# Designing an antibody against 3-dehydroquinate dehydratase

The target is 3-dehydroquinate dehydratase from Bacillales, or possibly one domain of it. Its site spans strands and loops, mixing acidic side chains with hydrophobic and polar ones. All structures and binding effects described here are computed, not measured.

Target: MTMLITFQNKLVPVYFSTDSKQPVQKTMKLLSNILEVKIQNGKRALKKCLDSLISIEIEGSEAILHSKSENDTLALSLY

Starting antibody Fv: VH: QVQLQESGPGLVKPSQTLSLTCSFSGFSFSTSAYAIGWIRQPSGKGLEWLAYIYFGGRTYYNPSLKSRLTISKDTSKNQVSLKITSVTAADTAVYFCARVWTNAFNYWGQGTLVTVSS VL: DIQMTQSTSSLSASVGDRVTITCRASQRIDNRLAWYQQKPGKAVKLLIYYAYYLQSGVPSRFSGSGSGTDYTLTISSLQQEDFATYFCQQGSFRTSTFGQGTKLEIK

Structure prediction before any mutation:
């Protein structure tokens, strides 16, 4: 299942596994809040990843941030 | 520069366990979003994905082979290992390891041939 | 399980030709698709990731297109070094599936 999040005036797809039992709306809200907070307080690596963000994949309690730059792909804990 | 190299036994007898090692350099286990995957290719055939191990510790297996596969890592040696139990002639193939990035395999080893023969 | 189908197993072309190779997924993969080049005696090389993005060091004559279930690799002007086998691949965090391959041969 694919959802969309608006981030820095871009639409970024968020992929949920077909085997996922996660509450999608709750996860999307957590993701939005974590990205907002971590941007304000985040390190340079996170800012680089987000500048080139292609997509986000939800796996378990993590969000995998897929970046155009191979060195900027990151995993974030949602919980 | 990113490099990966496979090593394996060359020849394995049926019913034995096949053990493979991927040694890599030019990147480290510090990035949990990266993984090492194993892919095999029987002679004249296509590519078959076998397993992922993410540097954060998660493992995933091809469902059709899951009961026979074990993937593990040794962070102190920059190595990833794959074991395949109860091998048959159908397991004869070239085995590749590759780095996973953005759901793709961006760097591959050269491959190592494993033949299962009595 | 997602199946990836490359309906053409081999394709003949001449240097300078525009070549297209197609790949179809058994269900929507929403651009989580990559293209690879394989030559005998050489490491497999990633060409395109996320359906559209060119891997570093890959010549600009390679491009990817498509959406949903149908994807295409295009070589705008075929060079001598481009004769190889090409694979598509879908990937998620959990699993990966390859197409059967398309061998591009000199005419």

Numbering is sequential along each chain. Each trial modifies the parent, the best design so far.

## Trial 1

The substitutions are heavy-chain arginine 58 to tyrosine and light-chain arginine 32 to phenylalanine. The first arginine touches target Glu59 and salt-bridges Glu62; the second rests against target Tyr15. Together they are expected to weaken the complex greatly. No reliable pose emerges, perhaps because two positive charges are lost beside an acidic surface.

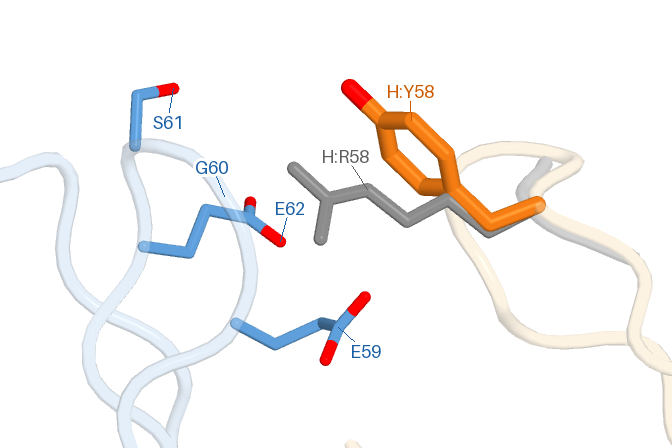
Heavy-chain arginine 58 (gray) to tyrosine (orange), overlaid on the parent's pose, with target Glu59 and Glu62 (blue). Dashes in these pictures mark polar contacts in a single prediction; a bond that most other predictions lack is treated as absent in the text.

## Trial 2

This trial changes heavy-chain arginine 58 to asparagine and heavy-chain asparagine 103 to leucine. The originals pair with target Glu62 and Glu57, respectively. The predicted consequence is a loss of binding. The variant cannot be placed confidently; removing two partners for carboxylates is a plausible cause.

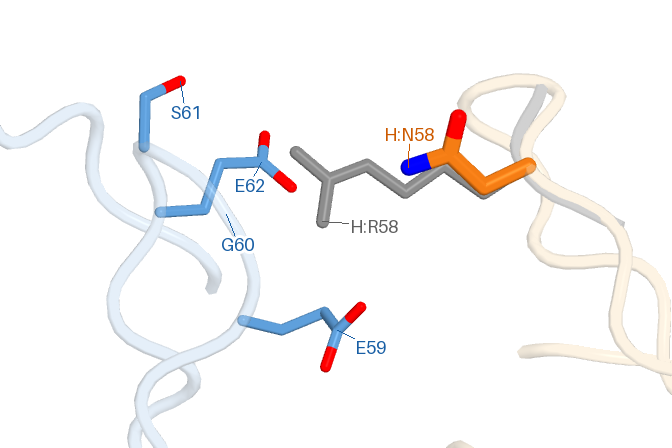
Heavy-chain arginine 58 to asparagine, overlaid on the parent's pose, near target Glu59 and Glu62.

## Trial 3

The substitutions are heavy-chain phenylalanine 55 to tryptophan and light-chain threonine 95 to serine. Neither original residue touches the target consistently. By prediction, this variant may well bind more tightly, and it becomes the parent. The new residues also lack steady contacts, and heavy-chain Arg99 loses its salt bridge to target Glu70, so the contacts do not explain the gain.

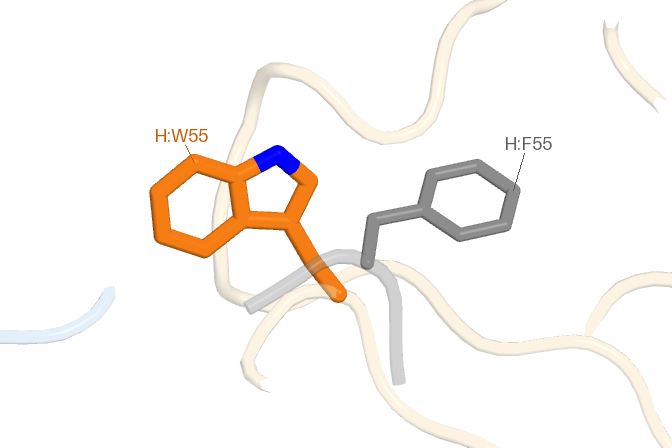
Heavy-chain phenylalanine 55 to tryptophan, with no target residue close enough to draw.

## Trial 4

Next come heavy-chain tyrosine 107 to phenylalanine and light-chain tyrosine 50 to asparagine. The first tyrosine hydrogen-bonds to target Glu70; the second bonds to target Tyr15 and lies against Tyr15, Ile54 and Ser55. Of parent and variant, the parent is predicted to bind far better. No dependable pose is found, and either the lost hydroxyl or the lost ring could matter.

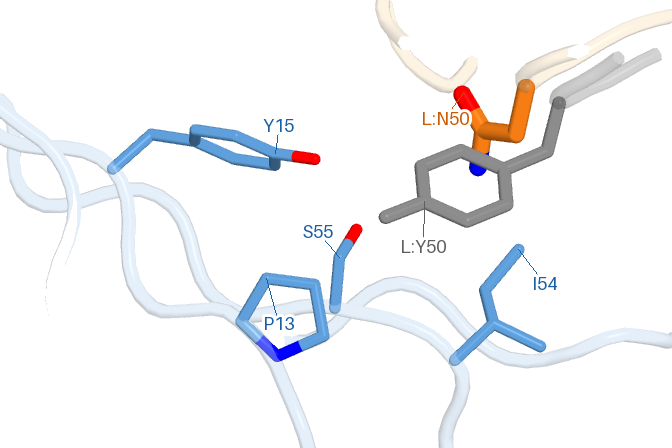
Light-chain tyrosine 50 to asparagine, near target Tyr15, Ile54 and Ser55.

## Trial 5

The light-chain substitutions are tyrosine 49 to tryptophan and tyrosine 53 to methionine. Both tyrosines touch target Ile54; the first also bonds to the Lys68 backbone, while the second leans on Lys68. We would expect much weaker binding than the parent's. The tryptophan touches both residues without the hydrogen bond, and the methionine reaches only Lys68, suggesting that the tyrosine pair fits this patch better.

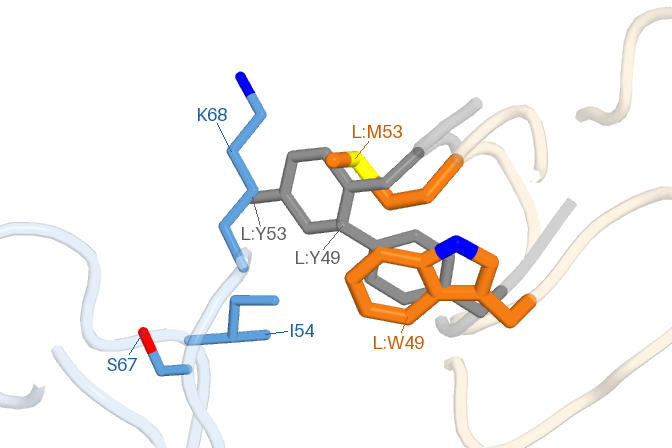
Light-chain tyrosine 49 to tryptophan and tyrosine 53 to methionine, near target Ile54 and Lys68.

## Trial 6

The heavy-chain substitutions are alanine 33 to tryptophan and arginine 99 to leucine. The alanine sits against target Thr73 and Leu74, and the arginine bonds to the target Glu70 backbone. The pair is expected to weaken the complex severely. No convincing pose results; crowding by the indole or loss of the hydrogen bond may be responsible.

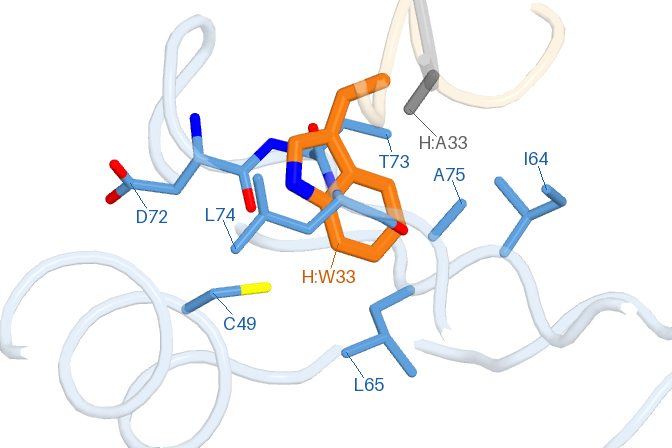
Heavy-chain alanine 33 to tryptophan, overlaid on the parent's pose, near target Thr73 and Leu74.

## Trial 7

This trial changes heavy-chain arginine 99 to aspartate and light-chain arginine 94 to asparagine. The first arginine bonds to the target Glu70 backbone; the second salt-bridges target Glu59. The computed consequence is a large loss of binding. The pose is uncertain, but a more negative antibody probably suits this acidic site poorly.

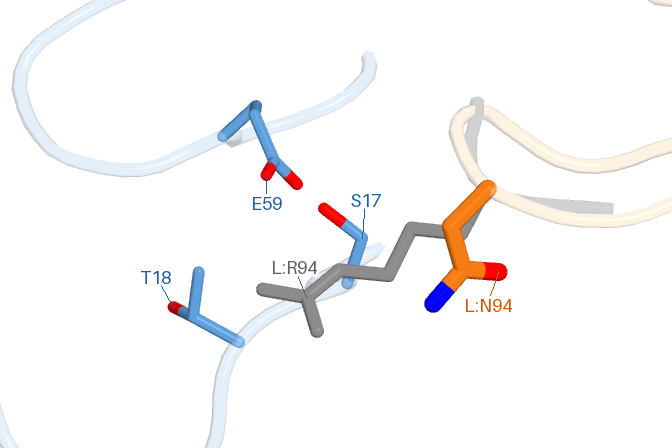
Light-chain arginine 94 to asparagine, overlaid on the parent's pose, near target Ser17 and Glu59.

## Trial 8

The light-chain substitutions are tyrosine 50 to tryptophan and serine 92 to threonine. The tyrosine contacts target Tyr15, Ile54 and Ser55; the serine grazes target Glu57. As modelled, the variant may well bind far less tightly than the parent. The tryptophan adds contact with target His66 but lacks the hydrogen bond to Tyr15, while the threonine still only grazes Glu57. Added bulk at either position may fit poorly.

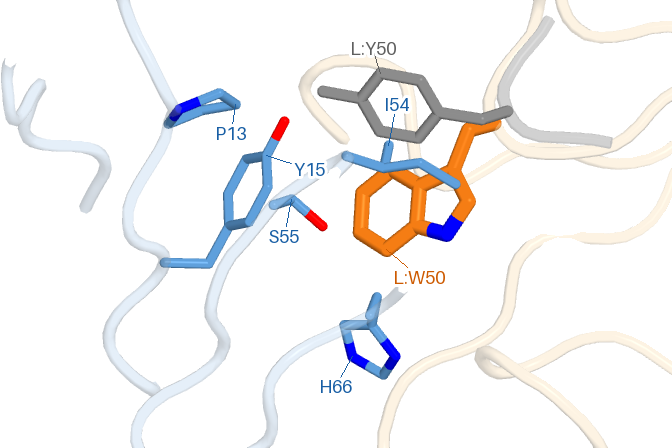
Light-chain tyrosine 50 to tryptophan, near target Tyr15, Ile54 and His66.

## Trial 9

The heavy-chain substitutions are glycine 56 to asparagine and threonine 102 to asparagine. The glycine has no steady contact, and the threonine rests on target His66. Of the two designs, the variant is the better predicted binder and becomes the parent.

Heavy-chain Asn56 hydrogen-bonds to target Glu62. Heavy-chain Asn102 keeps the packing and bonds to target His66 and the Ser67 backbone. Heavy-chain Trp55 now meets target Ile64 and Ala75. These additions apparently outweigh two lost hydrogen bonds to target Glu70, though neither substitution can be credited alone.

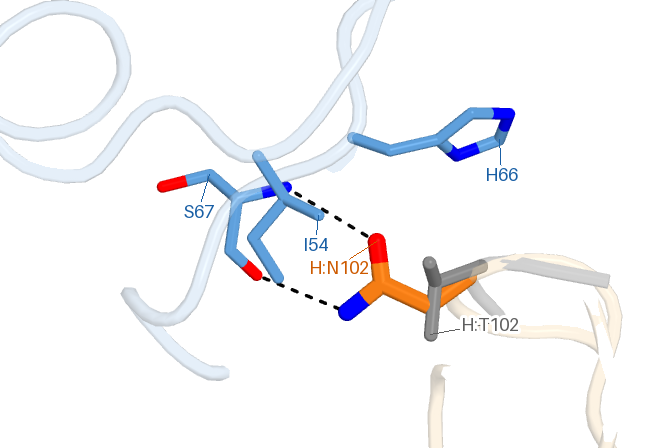
Heavy-chain threonine 102 to asparagine, near target His66 and Ser67.

## Trial 10

The light-chain substitutions are tyrosine 49 to tryptophan and phenylalanine 93 to threonine. The tyrosine touches target Ile54; the phenylalanine covers target Glu57, Glu59 and Ile64, its backbone bonding to Glu57. We would expect far weaker binding than the parent's. The tryptophan touches target Ile54 and Lys68, but the threonine only brushes target Thr18. Lost aromatic packing probably contributes, although this tryptophan also features in the loss in trial 5.

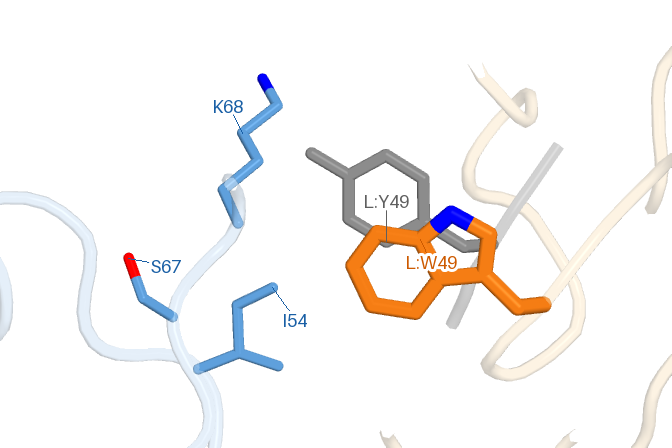
Light-chain tyrosine 49 to tryptophan, near target Ile54 and Lys68.

## Trial 11

The light-chain substitutions are tyrosine 50 to glycine and glutamine 55 to threonine. The tyrosine contacts target Tyr15 and Ile54; the glutamine skims target Glu70. They are expected to leave binding about unchanged, and the parent stays. Neither new residue makes a lasting contact. The tyrosine thus appears dispensable here, so its removal alone may not explain trials 4 and 8.

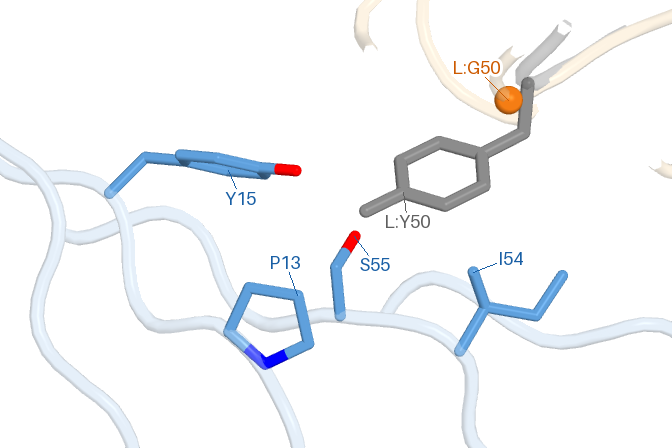
Light-chain tyrosine 50 to glycine, near target Tyr15 and Ile54.

## Trial 12

This trial changes heavy-chain asparagine 103 to histidine and light-chain serine 92 to lysine. The asparagine hydrogen-bonds to target Glu57, which the serine scarcely reaches. The predicted consequence is a large loss of binding. The histidine touches Glu57 without bonding, the lysine finds no steady partner, and light-chain Arg32 loses its salt bridge to Glu57. Poorer pairing of this target carboxylate is a likely reason.

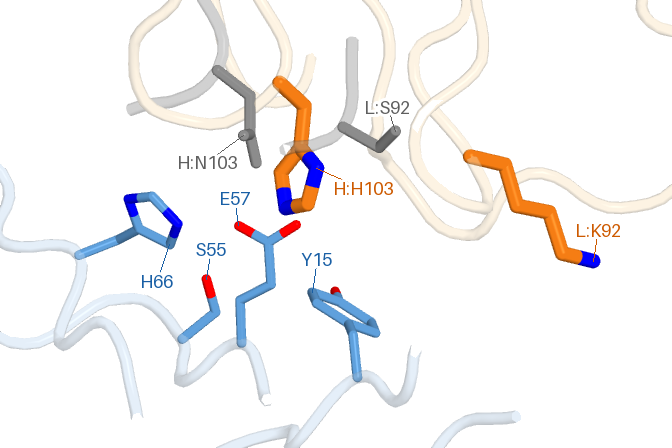
Heavy-chain asparagine 103 to histidine and light-chain serine 92 to lysine, near target Tyr15 and Glu57.

## Trial 13

The heavy-chain substitutions are tryptophan 101 to arginine and asparagine 103 to threonine. The tryptophan lightly touches the target loop around Ser69; the asparagine bonds to target Glu57. By prediction, the variant may well bind less tightly than the parent. The arginine bonds to the target Ser69 backbone and lies against Glu70, but the threonine merely brushes target Glu57 and His66. The lost Glu57 bond may again matter.

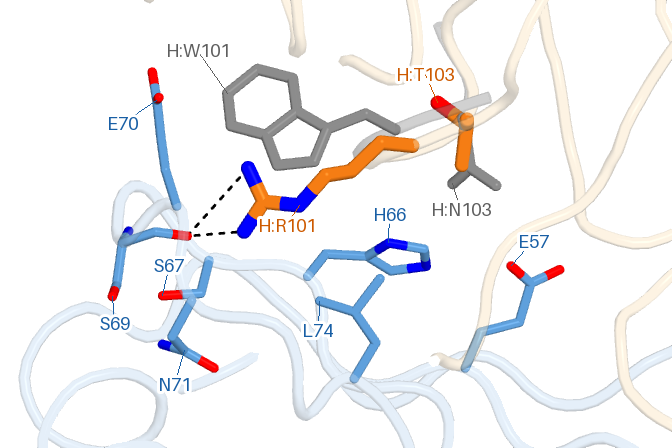
Heavy-chain tryptophan 101 to arginine and asparagine 103 to threonine, near target Glu57, Ser69 and Glu70.

## Trial 14

The substitutions are heavy-chain alanine 33 to histidine and light-chain serine 92 to histidine. The alanine touches target Leu74, and the serine grazes target Glu57. Of the two designs, the parent is by far the better predicted binder. The pose shifts, with heavy-chain His33 against target Ile64 and Thr73 and light-chain His92 against target Tyr15. One or both rings may be too large for the original fit.

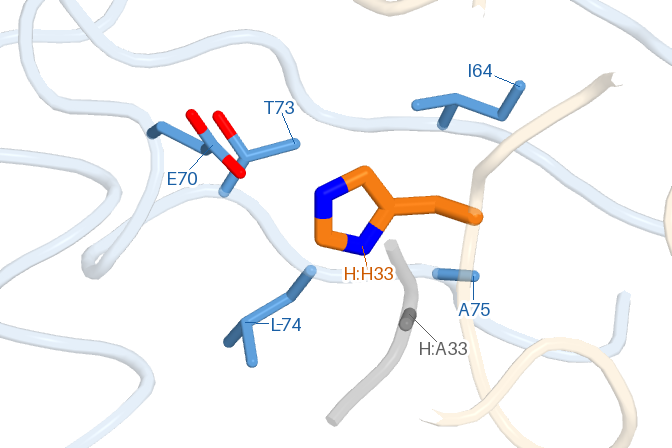
Heavy-chain alanine 33 to histidine, near target Ile64, Thr73 and Leu74.

## Trial 15

This trial changes heavy-chain asparagine 56 to lysine and light-chain arginine 94 to alanine. The asparagine bonds to target Glu62; the arginine bonds to target Ser17 and salt-bridges Asp19 and Glu59. We would expect weaker binding than the parent's. The lysine salt-bridges target Glu62, but the alanine holds no contact, and heavy-chain Trp55 leaves target Ile64 and Ala75. One new bridge seemingly cannot repay these losses.

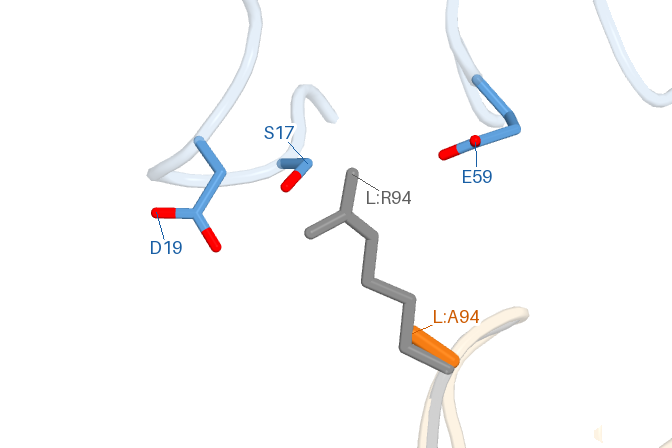
Light-chain arginine 94 to alanine, near target Ser17, Asp19 and Glu59.

## The resulting design

The best design comes from trial 9 and carries heavy-chain Trp55, Asn56 and Asn102 with light-chain Ser95. It is predicted to bind far better than the start, with moderate confidence in its interface.

Final sequence: VH: QVQLQESGPGLVKPSQTLSLTCSFSGFSFSTSAYAIGWIRQPSGKGLEWLAYIYWNGRTYYNPSLKSRLTISKDTSKNQVSLKITSVTAADTAVYFCARVWNNAFNYWGQGTLVTVSS VL: DIQMTQSTSSLSASVGDRVTITCRASQRIDNRLAWYQQKPGKAVKLLIYYAYYLQSGVPSRFSGSGSGTDYTLTISSLQQEDFATYFCQQGSFRSSTFGQGTKLEIK

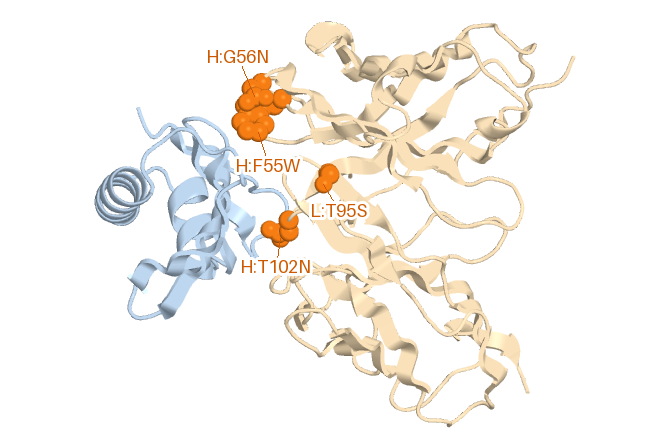
The final complex, with the target pale blue, the antibody pale orange and the substituted side chains as orange spheres.

## What this target wants

The predictions favor well-placed cations and hydrogen-bond donors facing the target's carboxylates: light-chain Arg94 at Asp19 and Glu59, heavy-chain Arg58 at Glu59, heavy-chain Asn103 and light-chain Arg32 at Glu57, and heavy-chain Asn56 at Glu62. Heavy-chain Asn102 supplies an amide for target His66 and Ser67. Aromatic rings cover the hydrophobic patches, with light-chain Phe93 and heavy-chain Trp55 on target Ile64, and light-chain Tyr49 and Tyr53 on target Ile54.

Because every substitution comes paired, preferences at single positions remain inferences. The predictions favor small residues at heavy-chain 33 and light-chain 92. They disfavor tryptophan at light-chain 49, replacing heavy-chain Asn103, and removing the arginines around this acidic site, including heavy-chain Arg99.